# Fitting a nanobody to a cupin domain

A surface of strands and loops poses a mixed chemical problem: nonpolar groups favor being covered, while polar groups need new hydrogen-bond partners when water is displaced. Here that surface belongs to a cupin domain-containing protein from Enterobacteriaceae, and the binder is a nanobody. All structures and binding effects below are computed, and none has been checked by experiment.

Target sequence: MSADERQPVRINTQEAANWHGQPQRQVCPLFSGTSETVLLQKIAPGERIFCAPLVGGAEILLLQGELHAPEGCYGAGSWMRFPPDDMPALMATASRALFYLKTGHLSPTTLTGATL

Starting nanobody: DVQLVESGGGSVQAGGSLRLSCAASGKTDFILTMGWFRQAPGKEREGVAAGNRRYGKTYYADSVKGRFTVSLDNAENTVYLQMNSLKPEDTALYYCAAGPVDYAGGLSTNYYAYWGQGTQVTVSS

Here is the predicted structure of the unmutated complex.
Amino acid sequence: MSADERQPVRINTQEAANWHGQPQRQVCPLFSGTSETVLLQKIAPGERIFCAPLVGGAEILLLQGELHAPEGCYGAGSWMRFPPDDMPALMATASRALFYLKTGHLSPTTLTGATL
Amino acid sequence: DVQLVESGGGSVQAGGSLRLSCAASGKTDFILTMGWFRQAPGKEREGVAAGNRRYGKTYYADSVKGRFTVSLDNAENTVYLQMNSLKPEDTALYYCAAGPVDYAGGLSTNYYAYWGQGTQVTVSS
């Protein structure tokens, strides 16, 4: 962990200036470290969370809305974790989904860094 | 809070080459992917090439594979696009884009939160 990663971070996620992107997908960056990136995301109804395989895996906590997956639907409070190279089929349903997203922390380097 | 500035566009004859550059400034710690998109008149914006800063992976549209090379200079927060064997069909406004999501294979506009103003590339027959 670098010295910069040890500094506390405080972000007001209700501030519009902290949100960036397109109407279909907006992001609020929270933290970026050597092996992980953390952000909030809003996606429009019908949008997929993931459009390509996850290089470093992902963890999601759904804060608002509903996500559709092949096995069923998940509401607010649902927590999910996906390994590297997975491409989960998760899509916002009839309402916008707001979720916490952490990526990169399960990368091949992170998972195998001690063993090479 | 991230600014992207493209340069290097211009006019060239078919078969020629151009090199585009895009420098990022501001809160660049949140830039994990940088890439290039293009939009020809009357067409939708399409992904051209992108690179992932954390893992060094690159991605290309099929129409440019073997002709274009994307590269990243992480120390300078800069992405380049070397365009060789240019065709009239490559004529477009080329946009630099950047995003904080670790998105493998990502040429979808939906994952790019920051956009430049574009630089024109014109390839004449």
């Amino acid at each position: 962990m670098s010295a910069d990663e040890r500094q506390p971070v405080r972000i007001n996620t209700q501030e519009a200036a902290n949100w960036h992107g397109q109407p279909q997908r907006q992001v609020c960056p929270l933290f970026s470290g050597t092996s992980e990136t953390v952000l909030l995301q809003k996606i429009a109804p019908g949008e997929r969370i993931f459009c390509a395989p996850l290089v470093g895996g992902a963890e999601i906590l759904l804060l608002q809305g509903e996500l559709h997956a092949p096995e069923g639907c998940y509401g607010a409070g649902s927590w999910m974790r996906f390994p590297p190279d997975d491409m989960p089929a998760l899509m916002a349903t009839a309402s916008r989904a707001l979720f916490y997203l952490k990526t990169g922390h399960l990368s091949p380097t992170t998972l195998t860094g001690a063993t090479l | 809070d991230v600014q992207l500035v493209e340069s290097g566009g211009g006019s060239v004859q078919a078969g020629g080459s151009l090199r585009l550059s895009c420098a990022a400034s501001g809160k660049t710690d949140f830039i994990l992917t940088m890439g290039w998109f293009r939009q020809a008149p009357g067409k939708e914006r399409e992904g051209v090439a992108a690179g992932n800063r954390r893992y060094g992976k690159t991605y290309y549209a099929d129409s440019v594979k073997g002709r274009f090379t994307v590269s990243l200079d992480n120390a300078e927060n800069t992405v380049y696009l070397q365009m060789n064997s240019l065709k009239p069909e490559d004529t477009a406004l080329y946009y630099c884009a950047a995003g904080p999501v670790d998105y493998a294979g990502g040429l979808s506009t939906n994952y790019y939160a920051y956009w430049g103003q574009g630089t024109q590339v014109t390839v004449s027959s």

Numbering is sequential along each chain, without an antibody scheme. Substitutions are always in the binder, whose recognition loops are CDR1, CDR2 and CDR3.

## 1. Position 54

In CDR2, Arg54 hydrogen-bonds to target Thr37 and the backbone of target Gly33, Thr34 and Glu36. What does Arg54Gln do?

The modelled interaction gets much weaker, and no reliable bound arrangement emerges. Shorter, neutral glutamine probably cannot match arginine's reach and array of donors.

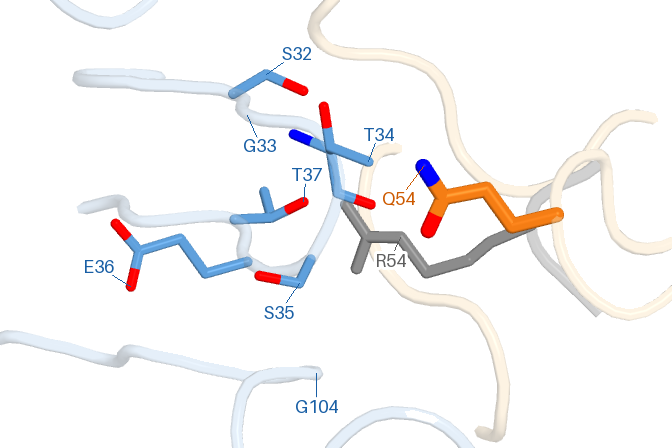
Arg54Gln, overlaid on the earlier pose near target Gly33 to Thr37, with the old side chain gray, the new orange and target residues blue. In every panel, a dashed line is a polar contact in that particular model; the text goes by what most predictions agree on, which may be fewer bonds.

## 2. Position 29

Asp29 in CDR1 hydrogen-bonds through its backbone to target Ser32. How does Asp29Asn fare?

It is predicted to improve binding and is carried forward. The bond persists, and binder Asp102 gains a backbone-to-backbone bond with target Val55. Shedding charge at constant size may help, though the local contacts offer no explanation.

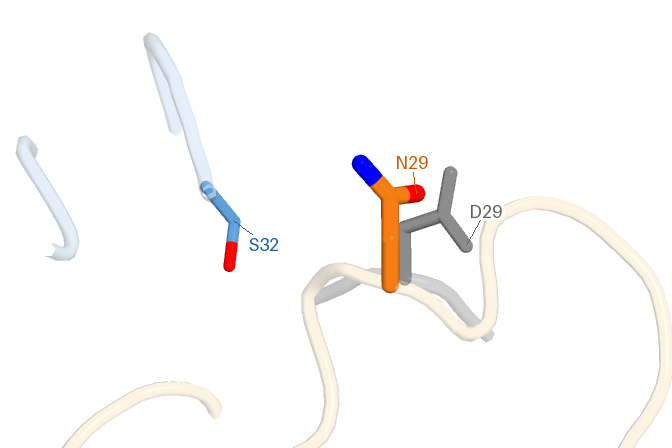
Asp29Asn beside target Ser32.

## 3. Position 111

Tyr111 in CDR3 rests against target Cys51 and Ala52, hydrogen-bonding to the former's backbone. What follows from Tyr111Phe, which removes the hydroxyl?

Predicted binding is about the same, so tyrosine stays. Phenylalanine loses the bond but lies against target Arg25, Phe50 and Cys51, while binder Asn110 bonds to target Glu47. These contacts may compensate.

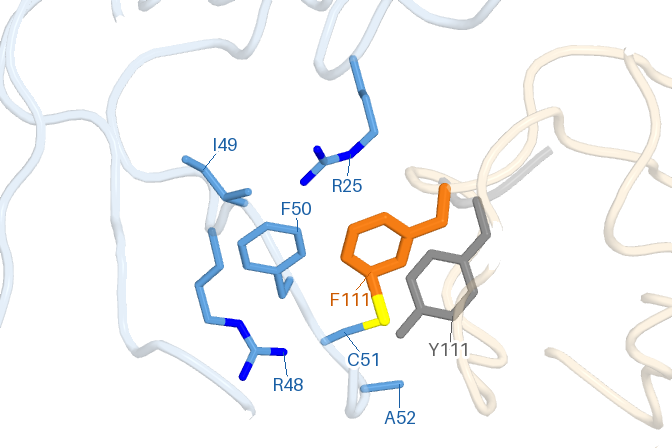
Tyr111Phe near target Arg25, Phe50, Cys51 and Ala52.

## 4. Positions 55 and 103

Tyr55 in CDR2 touches target Val55 and Ser107; Tyr103 in CDR3 touches target Ala52 and Leu54. What is the effect of Tyr55Arg/Tyr103Trp?

The pair is expected to hurt and is dropped. Arginine keeps the Val55 contact and hydrogen-bonds to Ser107, while tryptophan trades Leu54 for target Phe50. The larger ring may fit less well, but either substitution could be responsible.

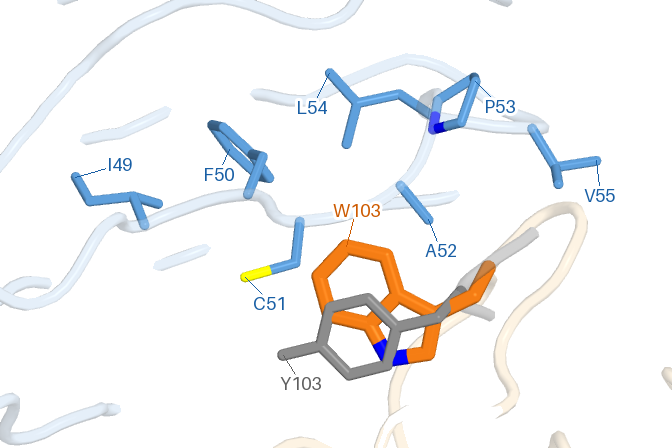
Tyr103Trp near target Phe50, Ala52 and Leu54.

## 5. Positions 29, 32 and 102

In CDR1, Asn29 bonds to target Ser32 and Leu32 leans on target Thr37. Asp102 in CDR3 bonds to the backbone of target Val55 and Gly56. How does Asn29Ser/Leu32Asn/Asp102Leu compare?

This variant is predicted to bind far more weakly. Serine keeps the Ser32 bond and asparagine bonds to Thr37, but binder Arg54 loses its own Thr37 bond. Leucine contacts target Thr103 in place of aspartate's bonds. That polar loss is a plausible, unisolated cause.

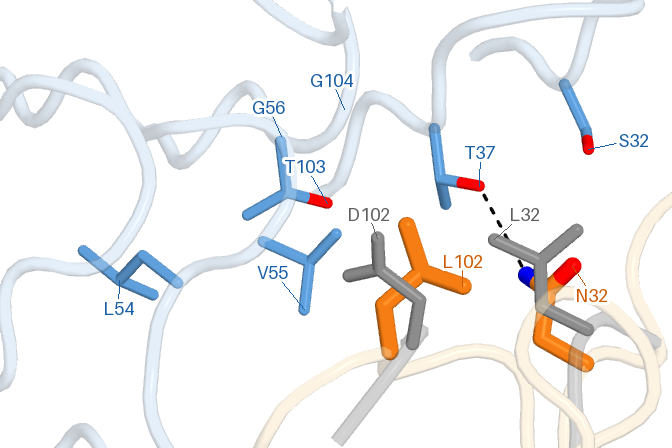
Asp102Leu and Leu32Asn near target Thr37, Val55, Gly56 and Thr103.

## 6. Positions 54, 55 and 110

Binder Arg54 bonds to target Gly33, Glu36 and Thr37, and binder Tyr55 touches target Val55 and Ser107. Asn110 in CDR3 grazes target Gln22, Gln24, Arg25 and Glu47. What happens with Arg54Gly/Tyr55Pro/Asn110Tyr?

The substitutions are predicted to impair binding severely. Neither glycine nor proline holds a steady contact, although the new tyrosine meets Gln22 and Gln24. Given trial 1, losing arginine probably contributes.

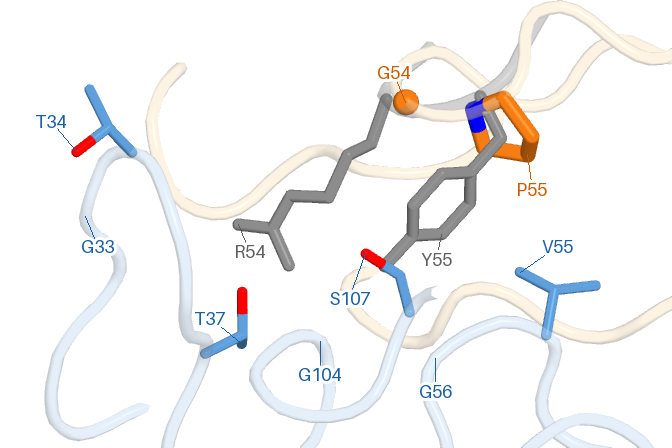
Arg54Gly and Tyr55Pro near target Gly33, Thr37, Val55 and Ser107.

## 7. Positions 30, 100 and 102

Phe30 in CDR1 covers target Pro29, Leu30, Phe31 and Ser32. In CDR3, Pro100 contacts target Val27 and Leu39, and Asp102 bonds to target Val55 and Gly56. What does Phe30Ser/Pro100Thr/Asp102Asn do?

The modelled interaction becomes far weaker, with no dependable pose. Replacing two nonpolar rings with small polar groups probably sacrifices hydrophobic burial, though the individual effects are unresolved.

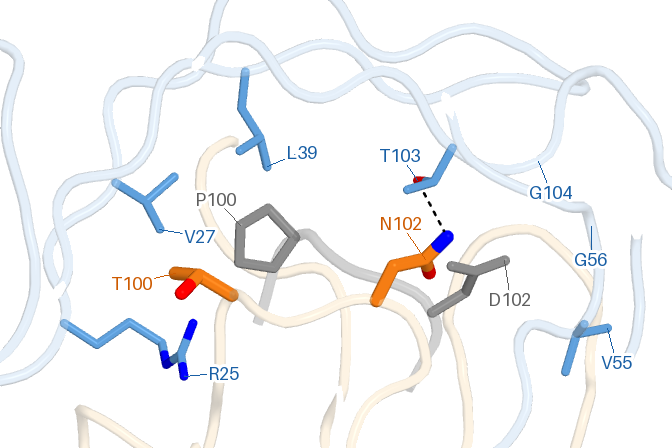
Asp102Asn and Pro100Thr near target Val27, Leu39, Val55 and Gly56.

## 8. Position 103

Binder Tyr103 lies against target Ala52 and Leu54. How does Tyr103Val affect the complex?

It is expected to hurt. Valine only brushes Ala52, and backbone bonds from binder Asp102 to target Val55 and binder Ala104 to target Pro53 disappear. Tyrosine's longer reach may help seat this stretch of CDR3.

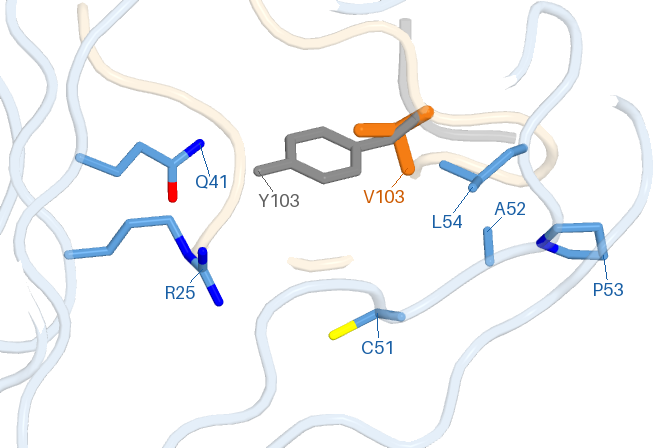
Tyr103Val near target Ala52, Pro53 and Leu54.

## 9. Position 29

Binder Asn29 makes its backbone bond to target Ser32. What comes of the bulkier Asn29Tyr?

The design is predicted to bind more weakly. Tyrosine keeps that bond and reaches target Ser2 and Ala3, but CDR3 loses contacts with target Ala52, Pro53 and Val55. The added bulk may disturb the fit elsewhere.

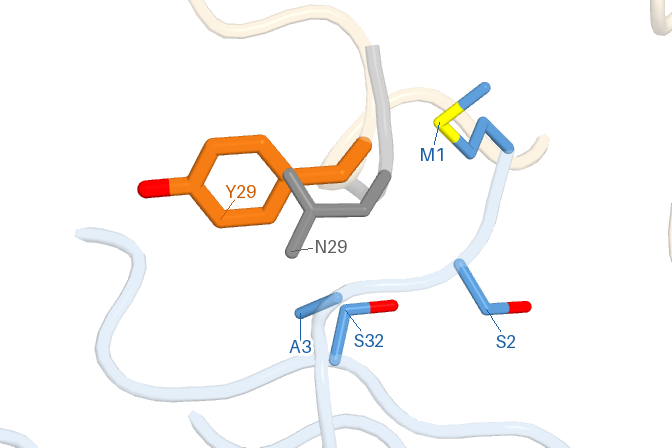
Asn29Tyr near target Ser2, Ala3 and Ser32.

## 10. Positions 102 and 103

Binder Asp102 bonds to target Val55 and Gly56, while binder Tyr103 touches target Ala52 and Leu54. What is the result of Asp102Gly/Tyr103Phe?

Predicted binding weakens sharply, and the binder cannot be placed reliably. Glycine may loosen the loop, and both substitutions remove hydrogen-bonding groups; their shares cannot be separated.

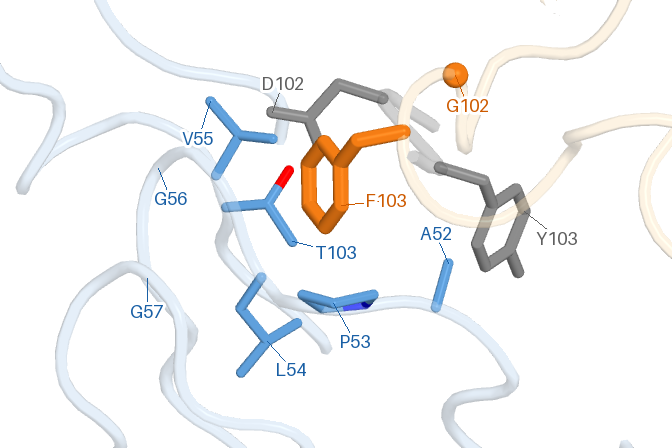
Tyr103Phe and Asp102Gly near target Ala52, Leu54, Val55 and Gly56.

## 11. Positions 29, 30 and 102

Binder Asn29 bonds to target Ser32, binder Phe30 covers target Pro29 through Ser32, and binder Asp102 bonds to target Val55 and Gly56. How does Asn29Asp/Phe30Asn/Asp102Asn fare?

The combination is expected to hurt greatly, leaving no trustworthy pose. It undoes trial 2 and, like trial 7, removes an aromatic ring and a carboxylate. Any of these could contribute.

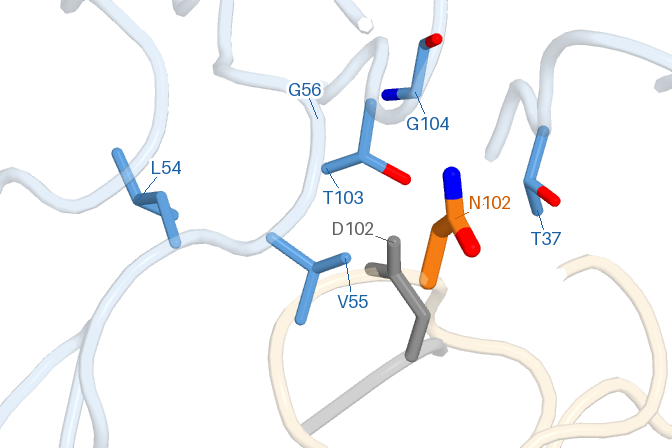
Asp102Asn near target Val55, Gly56 and Thr103.

## 12. Positions 32 and 112

Binder Leu32 leans on target Thr37, and Tyr112 in CDR3 skims target Gly21 and Gln22. What does Leu32Asn/Tyr112Leu do?

The modelled interaction gets stronger, making this the best design so far. Asparagine hydrogen-bonds to Thr37, while leucine only grazes Gln22. Binder Asn110 and Tyr111 gain bonds to target Arg25 and Arg48, respectively, though bonds to target Val55 and Cys51 are lost. An amide may suit threonine's hydroxyl, but neither substitution is tested alone, and trial 5 also contained Leu32Asn.

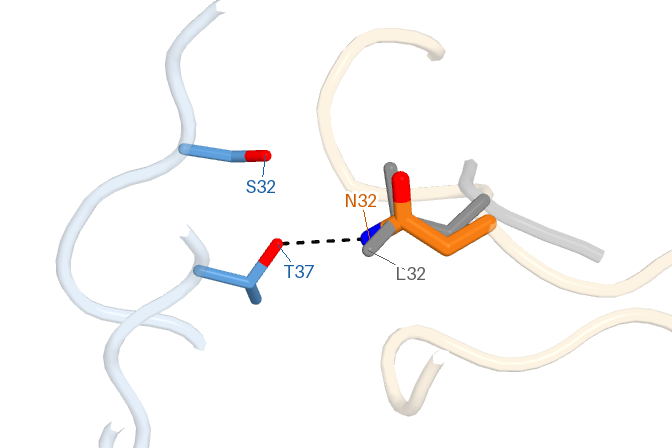
Leu32Asn beside target Ser32 and Thr37.

## 13. Positions 29, 30 and 32

In CDR1, Asn29 and Asn32 bond to target Ser32 and Thr37, respectively, and Phe30 covers target Pro29 through Ser32. What follows from Asn29Asp/Phe30Asn/Asn32Leu?

The variant is predicted to bind much more weakly. Aspartate keeps only the bond made by its backbone, leucine touches Thr37 without bonding, and the new asparagine reaches just Pro29. Lost aromatic packing probably matters, although two earlier substitutions are also reversed.

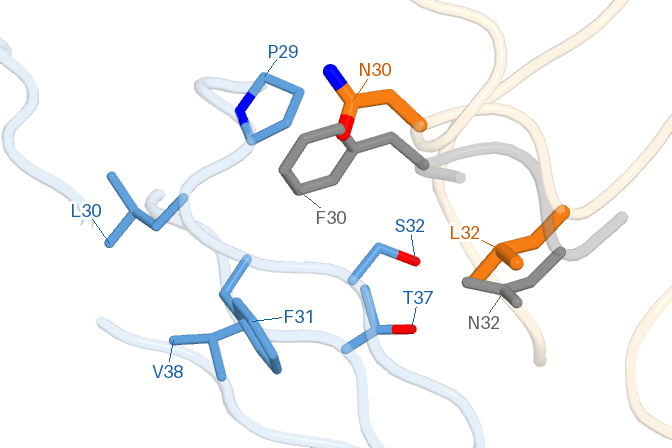
Phe30Asn and Asn32Leu near target Pro29 to Ser32 and Thr37.

## 14. Positions 29, 30 and 33

Binder Asn29 and Phe30 engage the same target strand, Pro29 through Ser32, while Thr33 in CDR1 has no lasting contact. How does Asn29Asp/Phe30Asn/Thr33Tyr compare?

It is predicted to impair binding greatly. The binder shifts, aspartate retains its backbone bond, asparagine touches only Pro29, and tyrosine finds no steady partner. The substitutions shared with trial 13 are the likeliest cause.

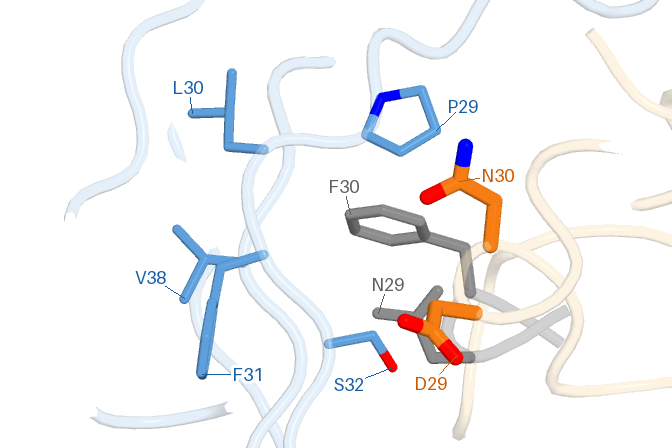
Phe30Asn and Asn29Asp near target Pro29, Leu30, Phe31 and Ser32.

## 15. Positions 101, 108 and 109

In CDR3, Val101 lightly touches target Leu39, Gln41, Leu54, Leu101 and Thr103. Ser108 has no steady partner, and the backbone of Thr109 bonds to target Gln22. What happens with Val101Ile/Ser108Ile/Thr109Ser?

The design is predicted to bind more tightly, and all three substitutions are kept. Binder Ile101 meets target Val27, binder Ile108 meets target Cys51, and serine preserves the Gln22 bond. Extra nonpolar burial is a reasonable explanation, though no single substitution can be credited.

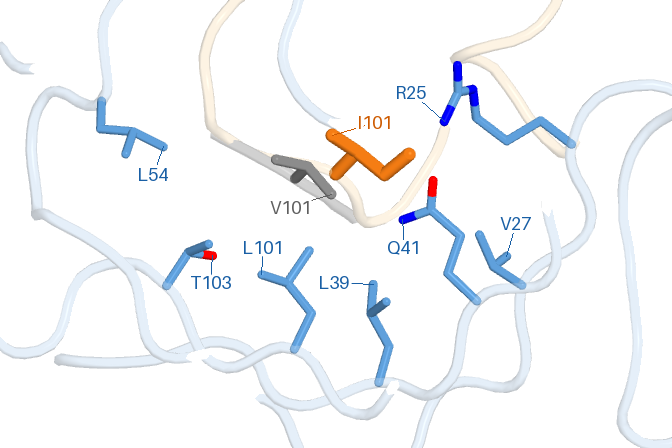
Val101Ile near target Val27, Leu39 and Leu54.

## What the predictions favor

The best design overall carries Asp29Asn/Leu32Asn/Val101Ile/Ser108Ile/Thr109Ser/Tyr112Leu. Its modelled interface is confident, and it is predicted to bind far more tightly than the starting nanobody.

Final sequence: DVQLVESGGGSVQAGGSLRLSCAASGKTNFINTMGWFRQAPGKEREGVAAGNRRYGKTYYADSVKGRFTVSLDNAENTVYLQMNSLKPEDTALYYCAAGPIDYAGGLISNYLAYWGQGTQVTVSS

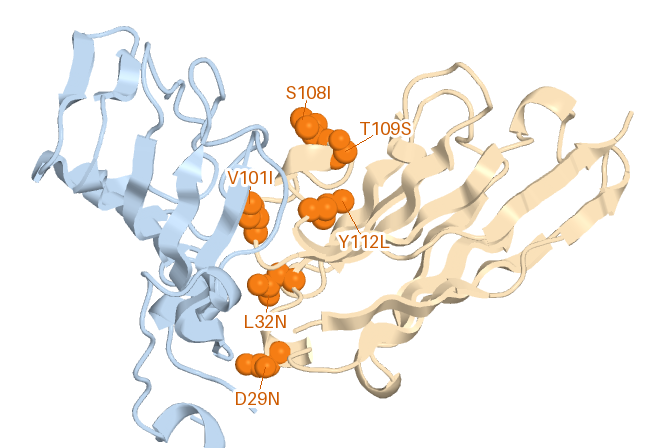
The final complex, with the target pale blue, the binder pale orange and side chains that differ from the start as orange spheres.

Single substitutions give the clearest guidance. The predictions favor binder Arg54, a long donor for target Gly33, Thr34, Glu36 and Thr37; compact, neutral Asn29 beside target Ser32; and Tyr103, whose ring finally contacts target Ile49, Phe50, Leu54, Leu101 and Thr103. Binder position 111, near target Arg25 and Cys51, accepts tyrosine or phenylalanine where tested.

Grouped substitutions suggest, less firmly, keeping aromatic Phe30 against target Pro29 through Ser32, and Asp102, which ends up bonding to target Thr103. They also support an amide at binder position 32 for target Thr37, and nonpolar side chains at binder positions 100, 101 and 108 for target Val27, Leu39 and Cys51. On the binder, the predictions argue against shortening Arg54, shrinking Tyr103, placing charge or bulk at position 29, and making position 30 small and polar.